# Antibody Fv variants against basic blue protein

The target is basic blue protein from Malvaceae, possibly a single domain of it: MRRRAIIMVILMVLQFGAIHSKPTTYMVGDEDGWDSGLDMEGWTKGKTFHAGDFLVFTYDGQQFDVAVVNQTGHDSCSLNEGAKVFHSGNDKIQLAFGANYFIDTVADLCAAGMKMAINATAPPPSV

The starting antibody Fv: VH: QVQLVQSGAEVKKPGASVKVSCKAFGYTSTHSVIHWVRQAPGQGLEWVGWINPKSGKINYAQKFQGRVTMTRDTSISTAYMELSRLRSDDTAVYYCARRRFGIWWLDIWGQGTMVTVSS VL: DIQMTQSPSSVSASVGDRVTIACRASESIGDRLNWYQQRPGKAPQLLIYAASNLESGVPSRFSGSGSGTDFTLTINSLQPEDFATYYCQQAYKLSWTFGGGTKLEIK

Folding the sequences together gives this model.
Amino acid sequence: MRRRAIIMVILMVLQFGAIHSKPTTYMVGDEDGWDSGLDMEGWTKGKTFHAGDFLVFTYDGQQFDVAVVNQTGHDSCSLNEGAKVFHSGNDKIQLAFGANYFIDTVADLCAAGMKMAINATAPPPSV
Amino acid sequence: QVQLVQSGAEVKKPGASVKVSCKAFGYTSTHSVIHWVRQAPGQGLEWVGWINPKSGKINYAQKFQGRVTMTRDTSISTAYMELSRLRSDDTAVYYCARRRFGIWWLDIWGQGTMVTVSS
Amino acid sequence: DIQMTQSPSSVSASVGDRVTIACRASESIGDRLNWYQQRPGKAPQLLIYAASNLESGVPSRFSGSGSGTDFTLTINSLQPEDFATYYCQQAYKLSWTFGGGTKLEIK
């Protein structure tokens, strides 16, 4: 009983470590940041995002903002109920599992491409 | 240092097209957009639009939609503005100017290109 | 588009004078207003950004103020090189607009 419980605890700890790799932090837009002149959708291409990863939004908070919205908010460039809005100019936002949507709250900036849709998959096993 | 150098003066007939170039020196042109602003003789400044020279993303002032085309050649750090179906009231100095990402002002201006449209 | 109205269209002043130039936006633009100086025969140059911040190398006799719809450029103790045309410009909307300009002339 006692030896099986110890072995089970050790296996659970090892599996936990093997299941959870360290989160990756991405600088949105790389050195250029979050800006109306950037191709934000293009920045996401070729990247693989996992749940628990972080996005860092760097921008002038007097000109831009960042809102975490649902798909309707992203597609219509509007704030849905429960949307979170950030104004700091340096926001670190954790990706949830599944679809994540980000816009600037100013409708013409969002419509001009200041928006992103990111699908985050399950974290890979530790190597 | 950082500068924008534009192509030389142009004289055109009504109905023709003109293409003005803007070459960037002393900085990486892929970290900014190039705005185009014109000034008719004795008149104020008029915004034409901008281009991101890396991606080709553009935004044109409504007045110029359908007549202006902005392009770039990243291999020579050069942006272009082409204006078609020229009229005499398109006579102006055409400036290119830089906006770096993260700011909302024009910090570096080209010397200007005089475009004269006369019949 | 946001219309930018400058007043006056011209000002006559002497070296050493204080001059104020007004700029009004047709809707609130926060502090997203820039001022450019254009000397005769030259390209415009950035003077003030974000309503009140002096660009590097701009003399401290220049100052900007305002927010929302009403903005002011002030030049204290005019110098000979300050006789130029001044333009305000909004950067609130994706489509930028300039004021009509204020020509500052020697009296």
């Amino acid at each position: 009983m006692r030896r099986r419980a110890i072995i089970m605890v050790i296996l659970m700890v090892l599996q936990f470590g093997a299941i959870h790799s360290k989160p990756t932090t991405y600088m949105v837009g790389d050195e250029d940041g979050w800006d109306s002149g950037l191709d934000m959708e293009g920045w996401t291409k070729g990247k693989t995002f996992h749940a628990g990863d972080f996005l860092v939004f760097t921008y002038d908070g007097q000109q831009f903002d960042v809102a975490v919205v649902n798909q309707t908010g992203h597609d219509s460039c509007s704030l849905n109920e429960g949307a979170k809005v950030f104004h700091s100019g340096n926001d670190k936002i954790q990706l949830a599992f599944g679809a994540n949507y980000f816009i600037d709250t100013v409708a013409d900036l969002c419509a001009a491409g200041m928006k992103m849709a990111i699908n985050a998959t399950a974290p890979p096993p530790s190597v | 240092q950082v500068q924008l150098v534009q192509s030389g003066a142009e004289v055109k007939k009504p109905g023709a097209s003109v293409k003005v170039s803007c070459k960037a020196f002393g900085y990486t042109s892929t970290h900014s957009v190039i705005h185009w602003v014109r000034q008719a003789p004795g008149q104020g400044l008029e915004w034409v639009g901008w281009i991101n020279p890396k991606s080709g993303k553009i935004n044109y002032a409504q007045k110029f939609q359908g007549r202006v085309t902005m392009t770039r050649d990243t291999s020579i750090s050069t942006a272009y503005m082409e204006l078609s179906r020229l009229r005499s009231d398109d006579t102006a100095v055409y400036y290119c100017a830089r906006r770096r990402f993260g700011i909302w002002w024009l910090d570096i201006w080209g010397q200007g290109t005089m475009v004269t449209v006369s019949s | 588009d946001i219309q930018m109205t400058q007043s006056p269209s011209s000002v006559s002043a002497s070296v050493g004078d204080r001059v104020t130039i007004a700029c009004r936006a047709s809707e609130s633009i926060g502090d997203r207003l820039n001022w450019y100086q254009q000397r005769p025969g030259k390209a415009p140059q950035l003077l003030i950004y974000a309503a009140s911040n002096l660009e590097s190398g701009v003399p401290s006799r220049f100052s900007g103020s305002g927010s929302g719809t009403d903005f002011t450029l002030t030049i204290n103790s005019l110098q000979p090189e300050d006789f130029a045309t001044y333009y305000c410009q909004q950067a609130y909307k994706l489509s930028w607009t300039f004021g009509g300009g204020t020509k500052l002339e020697i009296k």

The site is mostly loops and distinctly acidic. One target stretch carries Glu31, Asp32 and Asp35, followed by Gly37 and Leu38; another carries Asp60, Gln62, Gln63 and Phe64. Target Val106 and the helical residues Asp108, Leu109 and Ala112 form a further patch. Numbering is sequential along each chain and follows no antibody scheme.

All structures and outcomes here are computed predictions, and none has been confirmed by experiment.

## Heavy-chain Trp104→Leu

In the starting design, this CDR-H3 tryptophan rests against target Asp60 and Gln63. With leucine, the modelled interaction gets stronger, and the variant becomes the current lead.

Leucine contacts target Gln63 and Phe64, and its backbone hydrogen-bonds to Gln63. Heavy-chain Trp105 now reaches target Gln63, while light-chain Ala50 and Asn53 engage target Gln62, which loses its bond to light-chain Arg32. The smaller side chain probably lets the surrounding loops settle around the glutamines.

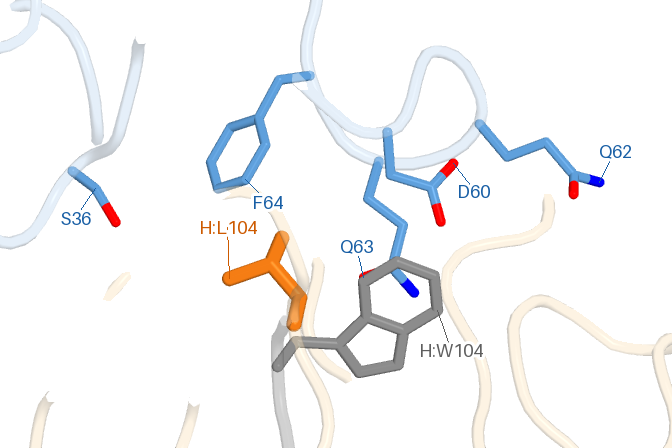
Heavy-chain Trp104→Leu, with the old side chain gray, the new one orange, and target residues including Asp60, Gln63 and Phe64 blue. Each close-up shows one of several predicted models, with close polar atoms joined by dashes; the text follows the consensus of the predictions, so the two can differ.

## Light-chain Lys93→Gly

This CDR-L3 lysine lies against target Asp108. Removing its side chain is predicted to be beneficial, and the replacement is carried forward.

Glycine itself makes little contact, but light-chain Leu94 now meets target Asp108, and heavy-chain Lys57 and Trp105 gain contacts too. The benefit seems indirect, perhaps from extra room or backbone freedom.

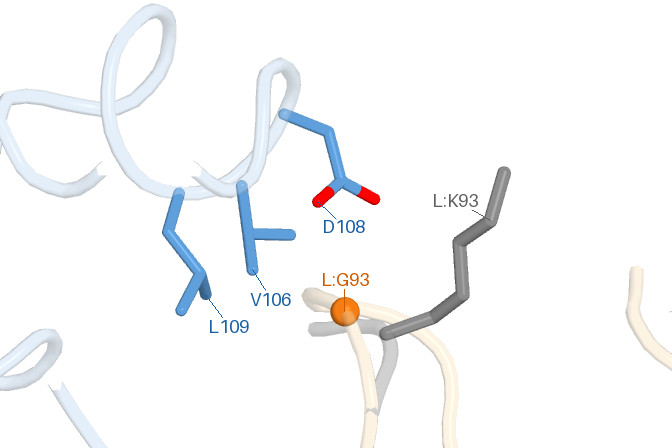
Light-chain Lys93→Gly beside target Val106, Asp108 and Leu109.

## Heavy-chain Lys57→Met and light-chain Tyr92→Ile

The lysine, in CDR-H2, hydrogen-bonds to the backbone of target Ser36 and Leu38 and touches Gly37; the CDR-L3 tyrosine leans on target Val106. The pair ranks far lower than the current lead.

Methionine lies against target Gly37 and Leu38 without those hydrogen bonds, and isoleucine only grazes target Val106 and Leu109. Either loss could matter, and this variant cannot separate them.

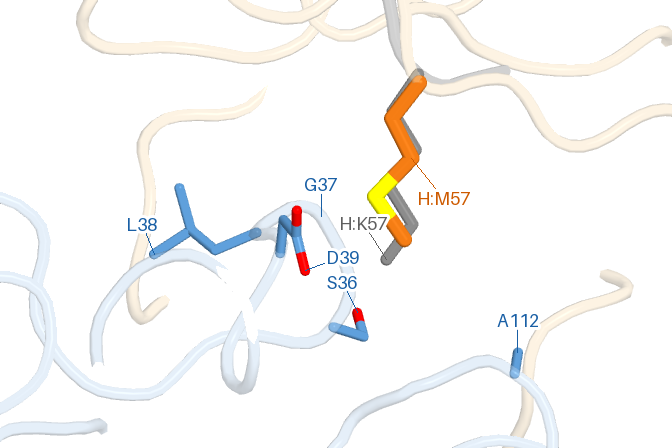
Heavy-chain Lys57→Met near target Ser36, Gly37 and Leu38.

## Heavy-chain Arg99→Pro

This CDR-H3 arginine forms a salt bridge with target Asp35. Proline is predicted to be severely damaging.

The complex can no longer be placed reliably, so its contacts are unknown. Proline removes the positive charge and constrains the backbone, either of which might unseat the loop.

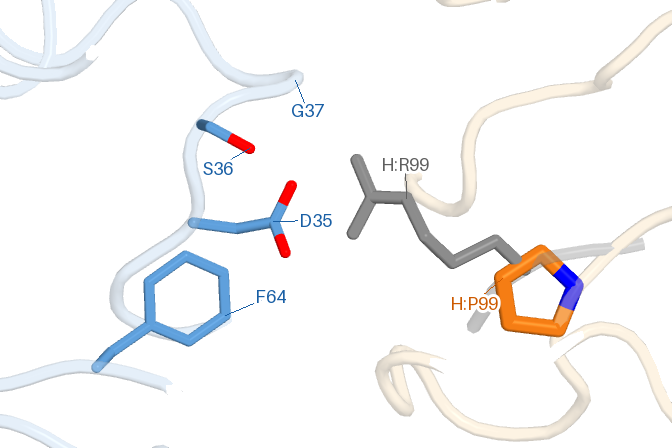
Heavy-chain Arg99→Pro, laid onto the earlier design's pose, near target Asp35 and Ser36.

## Light-chain Ala50→Thr

In CDR-L2, this alanine sits against target Gln62 and Gln63. The modelled interaction gets weaker with threonine, so alanine stays.

Threonine still touches target Gln62 and adds a hydrogen bond to Gln63, but heavy-chain contacts with target Gly37 and Asp60 disappear. A branched side chain may shift the fit enough to outweigh the new bond.

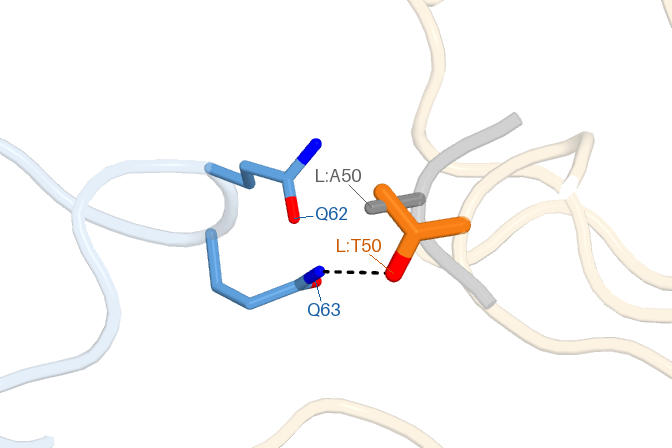
Light-chain Ala50→Thr with target Gln62 and Gln63.

## Heavy-chain Gly102→Phe

This CDR-H3 glycine uses its backbone to hydrogen-bond with target Asp35 and the backbone of target Asp60. Phenylalanine is predicted to diminish binding sharply.

The new residue reaches target Asp32, Gly33, Thr58 and Tyr59 and keeps the Asp35 bond. However, the Asp60 bond goes, and heavy-chain Trp105 loses contact with target Asp60 and Gln63. Accommodating the ring probably displaces the loop.

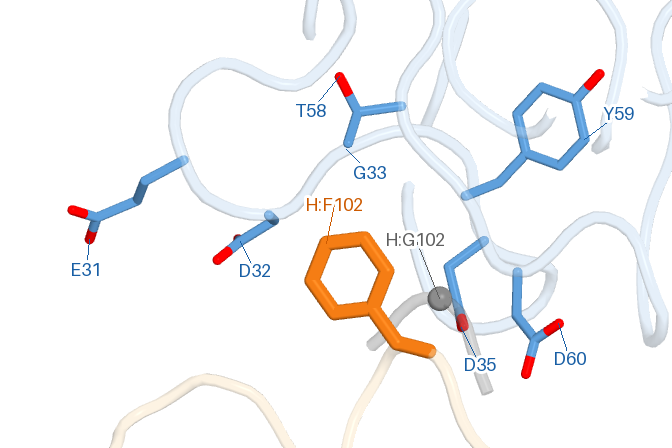
Heavy-chain Gly102→Phe among target Asp32, Asp35, Tyr59 and Asp60.

## Heavy-chain Arg99→Lys and light-chain Gly93→Pro

The arginine pairs with target Asp35, while the glycine just brushes target Val106, Asp108 and Leu109. Together, the replacements are predicted to be strongly deleterious.

Lysine preserves the salt bridge and proline contacts target Asp108 and Leu109, but light-chain Leu94 loses its backbone hydrogen bond to that aspartate. A stiffened CDR-L3 could be responsible, as could lysine's different bonding geometry.

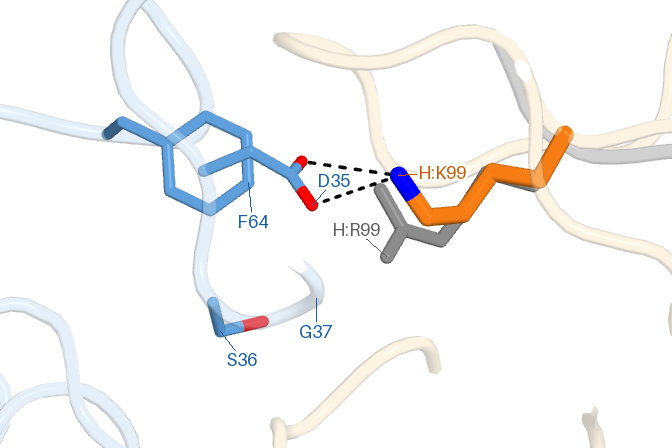
Heavy-chain Arg99→Lys near target Asp35, Ser36 and Phe64.

## Heavy-chain Arg99→Asn and light-chain Tyr92→Glu

Here the partners of target Asp35 and Val106, respectively, change together. The variant ranks far below the current lead.

No dependable model of the complex emerges. Removing a positive charge and adding a negative one plausibly suits this acidic site poorly, though each replacement's share is unknown.

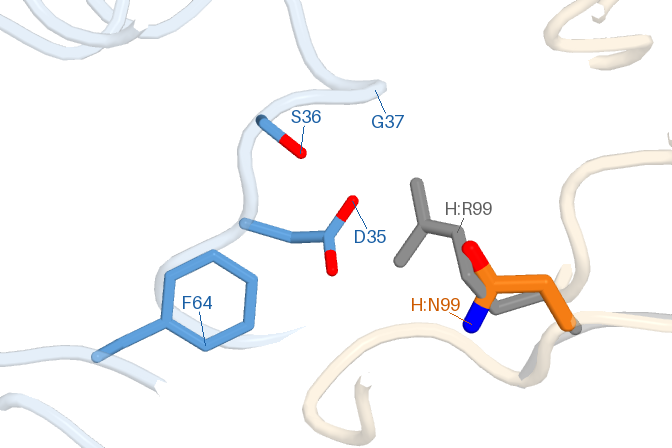
Heavy-chain Arg99→Asn, superimposed on the earlier design's pose, with target Asp35 and Gly37.

## Heavy-chain Phe101→His

This CDR-H3 ring lies across target Asp32, Asp35, Gly37 and Leu38. Histidine is predicted to diminish binding and is not kept.

It retains these contacts except for target Gly37. A smaller, more polar ring probably covers the surface less well.

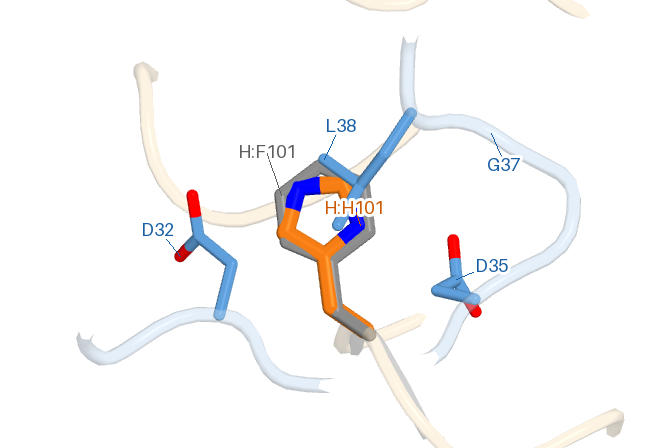
Heavy-chain Phe101→His with target Asp32, Asp35, Gly37 and Leu38.

## Heavy-chain Arg100→Glu and Phe101→Arg

The arginine makes only marginal contact with target Asp35, while the phenylalanine covers the patch just described. Replacing both is predicted to be highly damaging.

The resulting arrangement is too uncertain to read. Glutamate may be repelled by the target's carboxylates, and losing the ring may add to the cost.

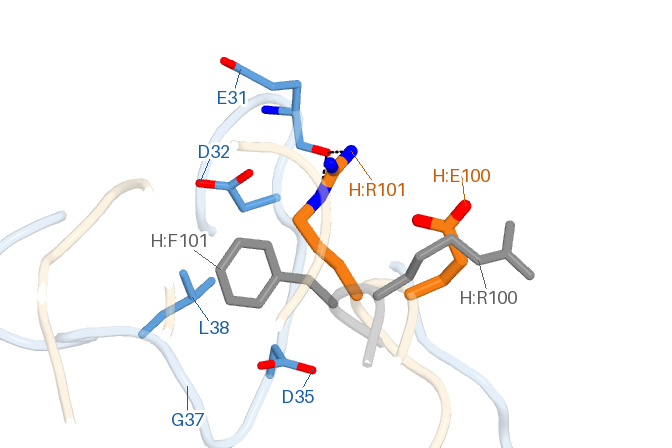
Heavy-chain Arg100→Glu and Phe101→Arg near target Asp32, Asp35 and Leu38.

## Heavy-chain Phe101→Arg

Now only the ring over target Asp32, Asp35, Gly37 and Leu38 is replaced. The modelled interaction gets much weaker than the current lead's.

Arginine forms a salt bridge with target Asp32, and heavy-chain Lys54 bridges to target Glu31 and Asp32. Yet heavy-chain His31 loses its hold on both acids, and arginine misses target Gly37. Added charge pairs apparently cannot substitute for a well-seated hydrophobic ring.

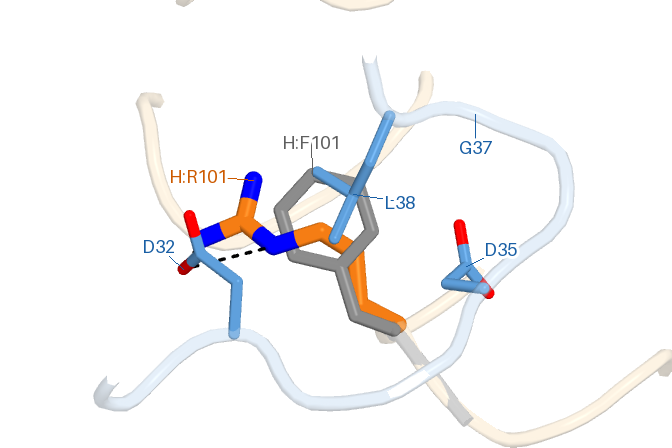
Heavy-chain Phe101→Arg with target Asp32, Asp35, Gly37 and Leu38.

## Heavy-chain His31→Arg

This CDR-H1 histidine hydrogen-bonds to target Glu31 and Asp32 and rests on Glu31. Arginine is predicted to be neutral, leaving the current lead unchanged.

It stays against target Glu31 and makes a salt bridge with Asp32, while heavy-chain Phe101 slips off target Gly37. One polar arrangement seems to replace another of similar value.

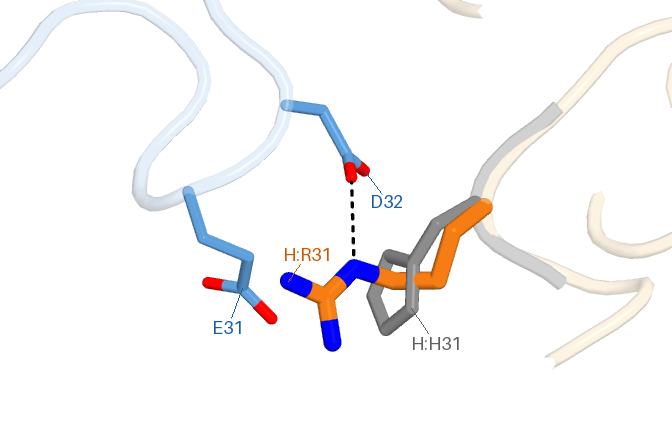
Heavy-chain His31→Arg beside target Glu31 and Asp32.

## Heavy-chain Lys57→Leu and Trp105→Gln

The lysine bonds to the backbone of target Ser36 and Leu38; the CDR-H3 tryptophan lies on target Asp60 and Gln63. This combination is predicted to be advantageous and becomes the current lead.

Leucine settles against target Leu38 and Asp39, and glutamine hydrogen-bonds to target Gln63. Nonpolar contact and amide pairing are both plausible gains, but neither is isolated. Heavy-chain Phe101 again loses target Gly37, so that contact alone is unlikely to explain the preference for phenylalanine.

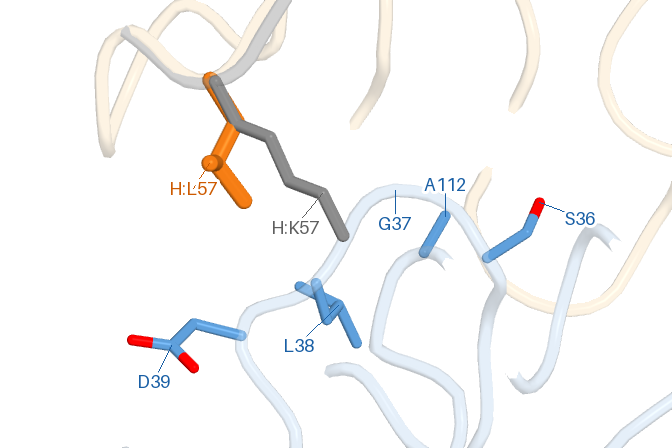
Heavy-chain Lys57→Leu near target Ser36, Leu38 and Asp39.

## Heavy-chain Leu104→Ser and light-chain Ala50→His

The leucine contacts target Gln63 and Phe64, and the alanine contacts target Gln62 and Gln63. Against the current lead, this variant ranks much lower.

Serine hydrogen-bonds to target Gln63 and histidine to target Asp60, but the contact with target Phe64 goes, as does the bond from heavy-chain Gln105 to target Gln63. Lost hydrophobic contact, crowding by histidine, or both may be responsible.

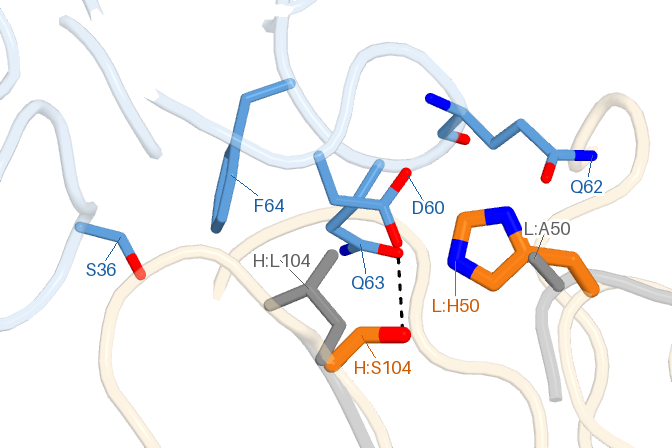
Heavy-chain Leu104→Ser and light-chain Ala50→His around target Asp60, Gln62, Gln63 and Phe64.

## Heavy-chain Ile103→Leu

This CDR-H3 isoleucine only skims target Asp35, Asp60, Gln63 and Phe64. Its isomer is predicted to be strongly deleterious, and isoleucine stays.

Leucine makes fuller contact with target Asp60 and Gln63, so the contacts do not explain the result. Isoleucine's β-branching may help shape the loop.

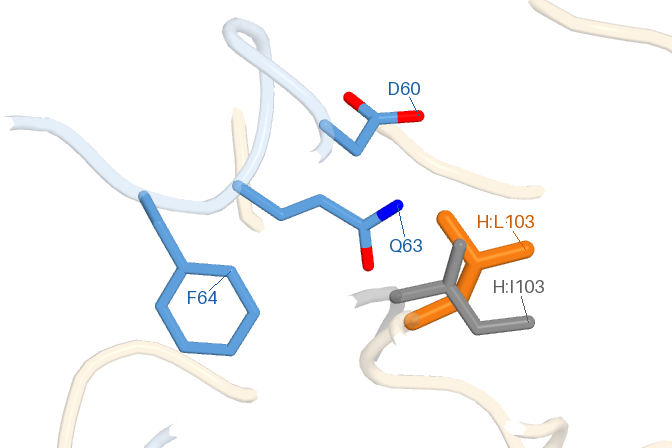
Heavy-chain Ile103→Leu near target Asp60, Gln63 and Phe64.

## The final design and what the target favors

The best design combines heavy-chain Lys57→Leu, Trp104→Leu and Trp105→Gln with light-chain Lys93→Gly. It ranks far higher than the start, and its interface is confidently predicted.

Its sequences: VH: QVQLVQSGAEVKKPGASVKVSCKAFGYTSTHSVIHWVRQAPGQGLEWVGWINPKSGLINYAQKFQGRVTMTRDTSISTAYMELSRLRSDDTAVYYCARRRFGILQLDIWGQGTMVTVSS VL: DIQMTQSPSSVSASVGDRVTIACRASESIGDRLNWYQQRPGKAPQLLIYAASNLESGVPSRFSGSGSGTDFTLTINSLQPEDFATYYCQQAYGLSWTFGGGTKLEIK

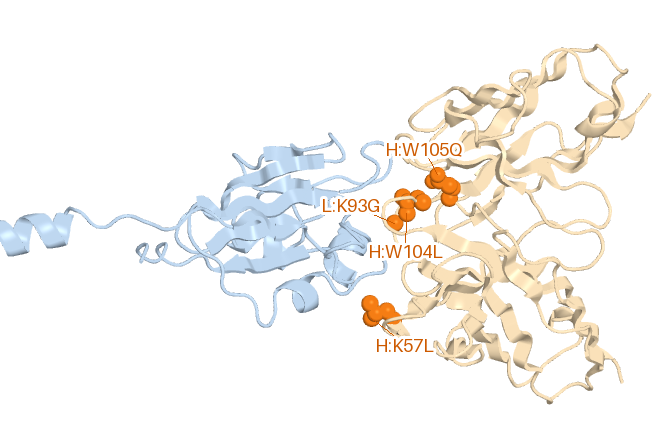
The final complex, with the target pale blue, the binder pale orange, and side chains that differ from the start as orange spheres.

The predictions favor a CDR-H3 that spans both acidic target loops. On the heavy chain, that means Arg99 paired with target Asp35, Phe101 covering target Asp32, Asp35 and Leu38, and Gly102 bonding through its backbone to target Asp35 and Asp60. Heavy-chain position 103 prefers isoleucine to leucine, and position 104 suits a medium-sized hydrophobic side chain against target Gln63 and Phe64.

Around this core, heavy-chain Leu57 and Gln105 are favored as a pair, and heavy-chain position 31 accepts histidine or arginine. On the light chain, the predictions favor small residues at 50 and 93, with Leu94 on the target helix. Light-chain Tyr92 remains on target Val106, though its individual contribution is untested.

The predictions argue against bulk at heavy-chain 102, proline at heavy-chain 99, and polar or charged substitutes for heavy-chain Phe101. Both variants that add a glutamate fare poorly, although each carries another replacement. Even on this acidic surface, extra salt bridges and hydrogen bonds are not expected to help when they disturb the fit of the loops.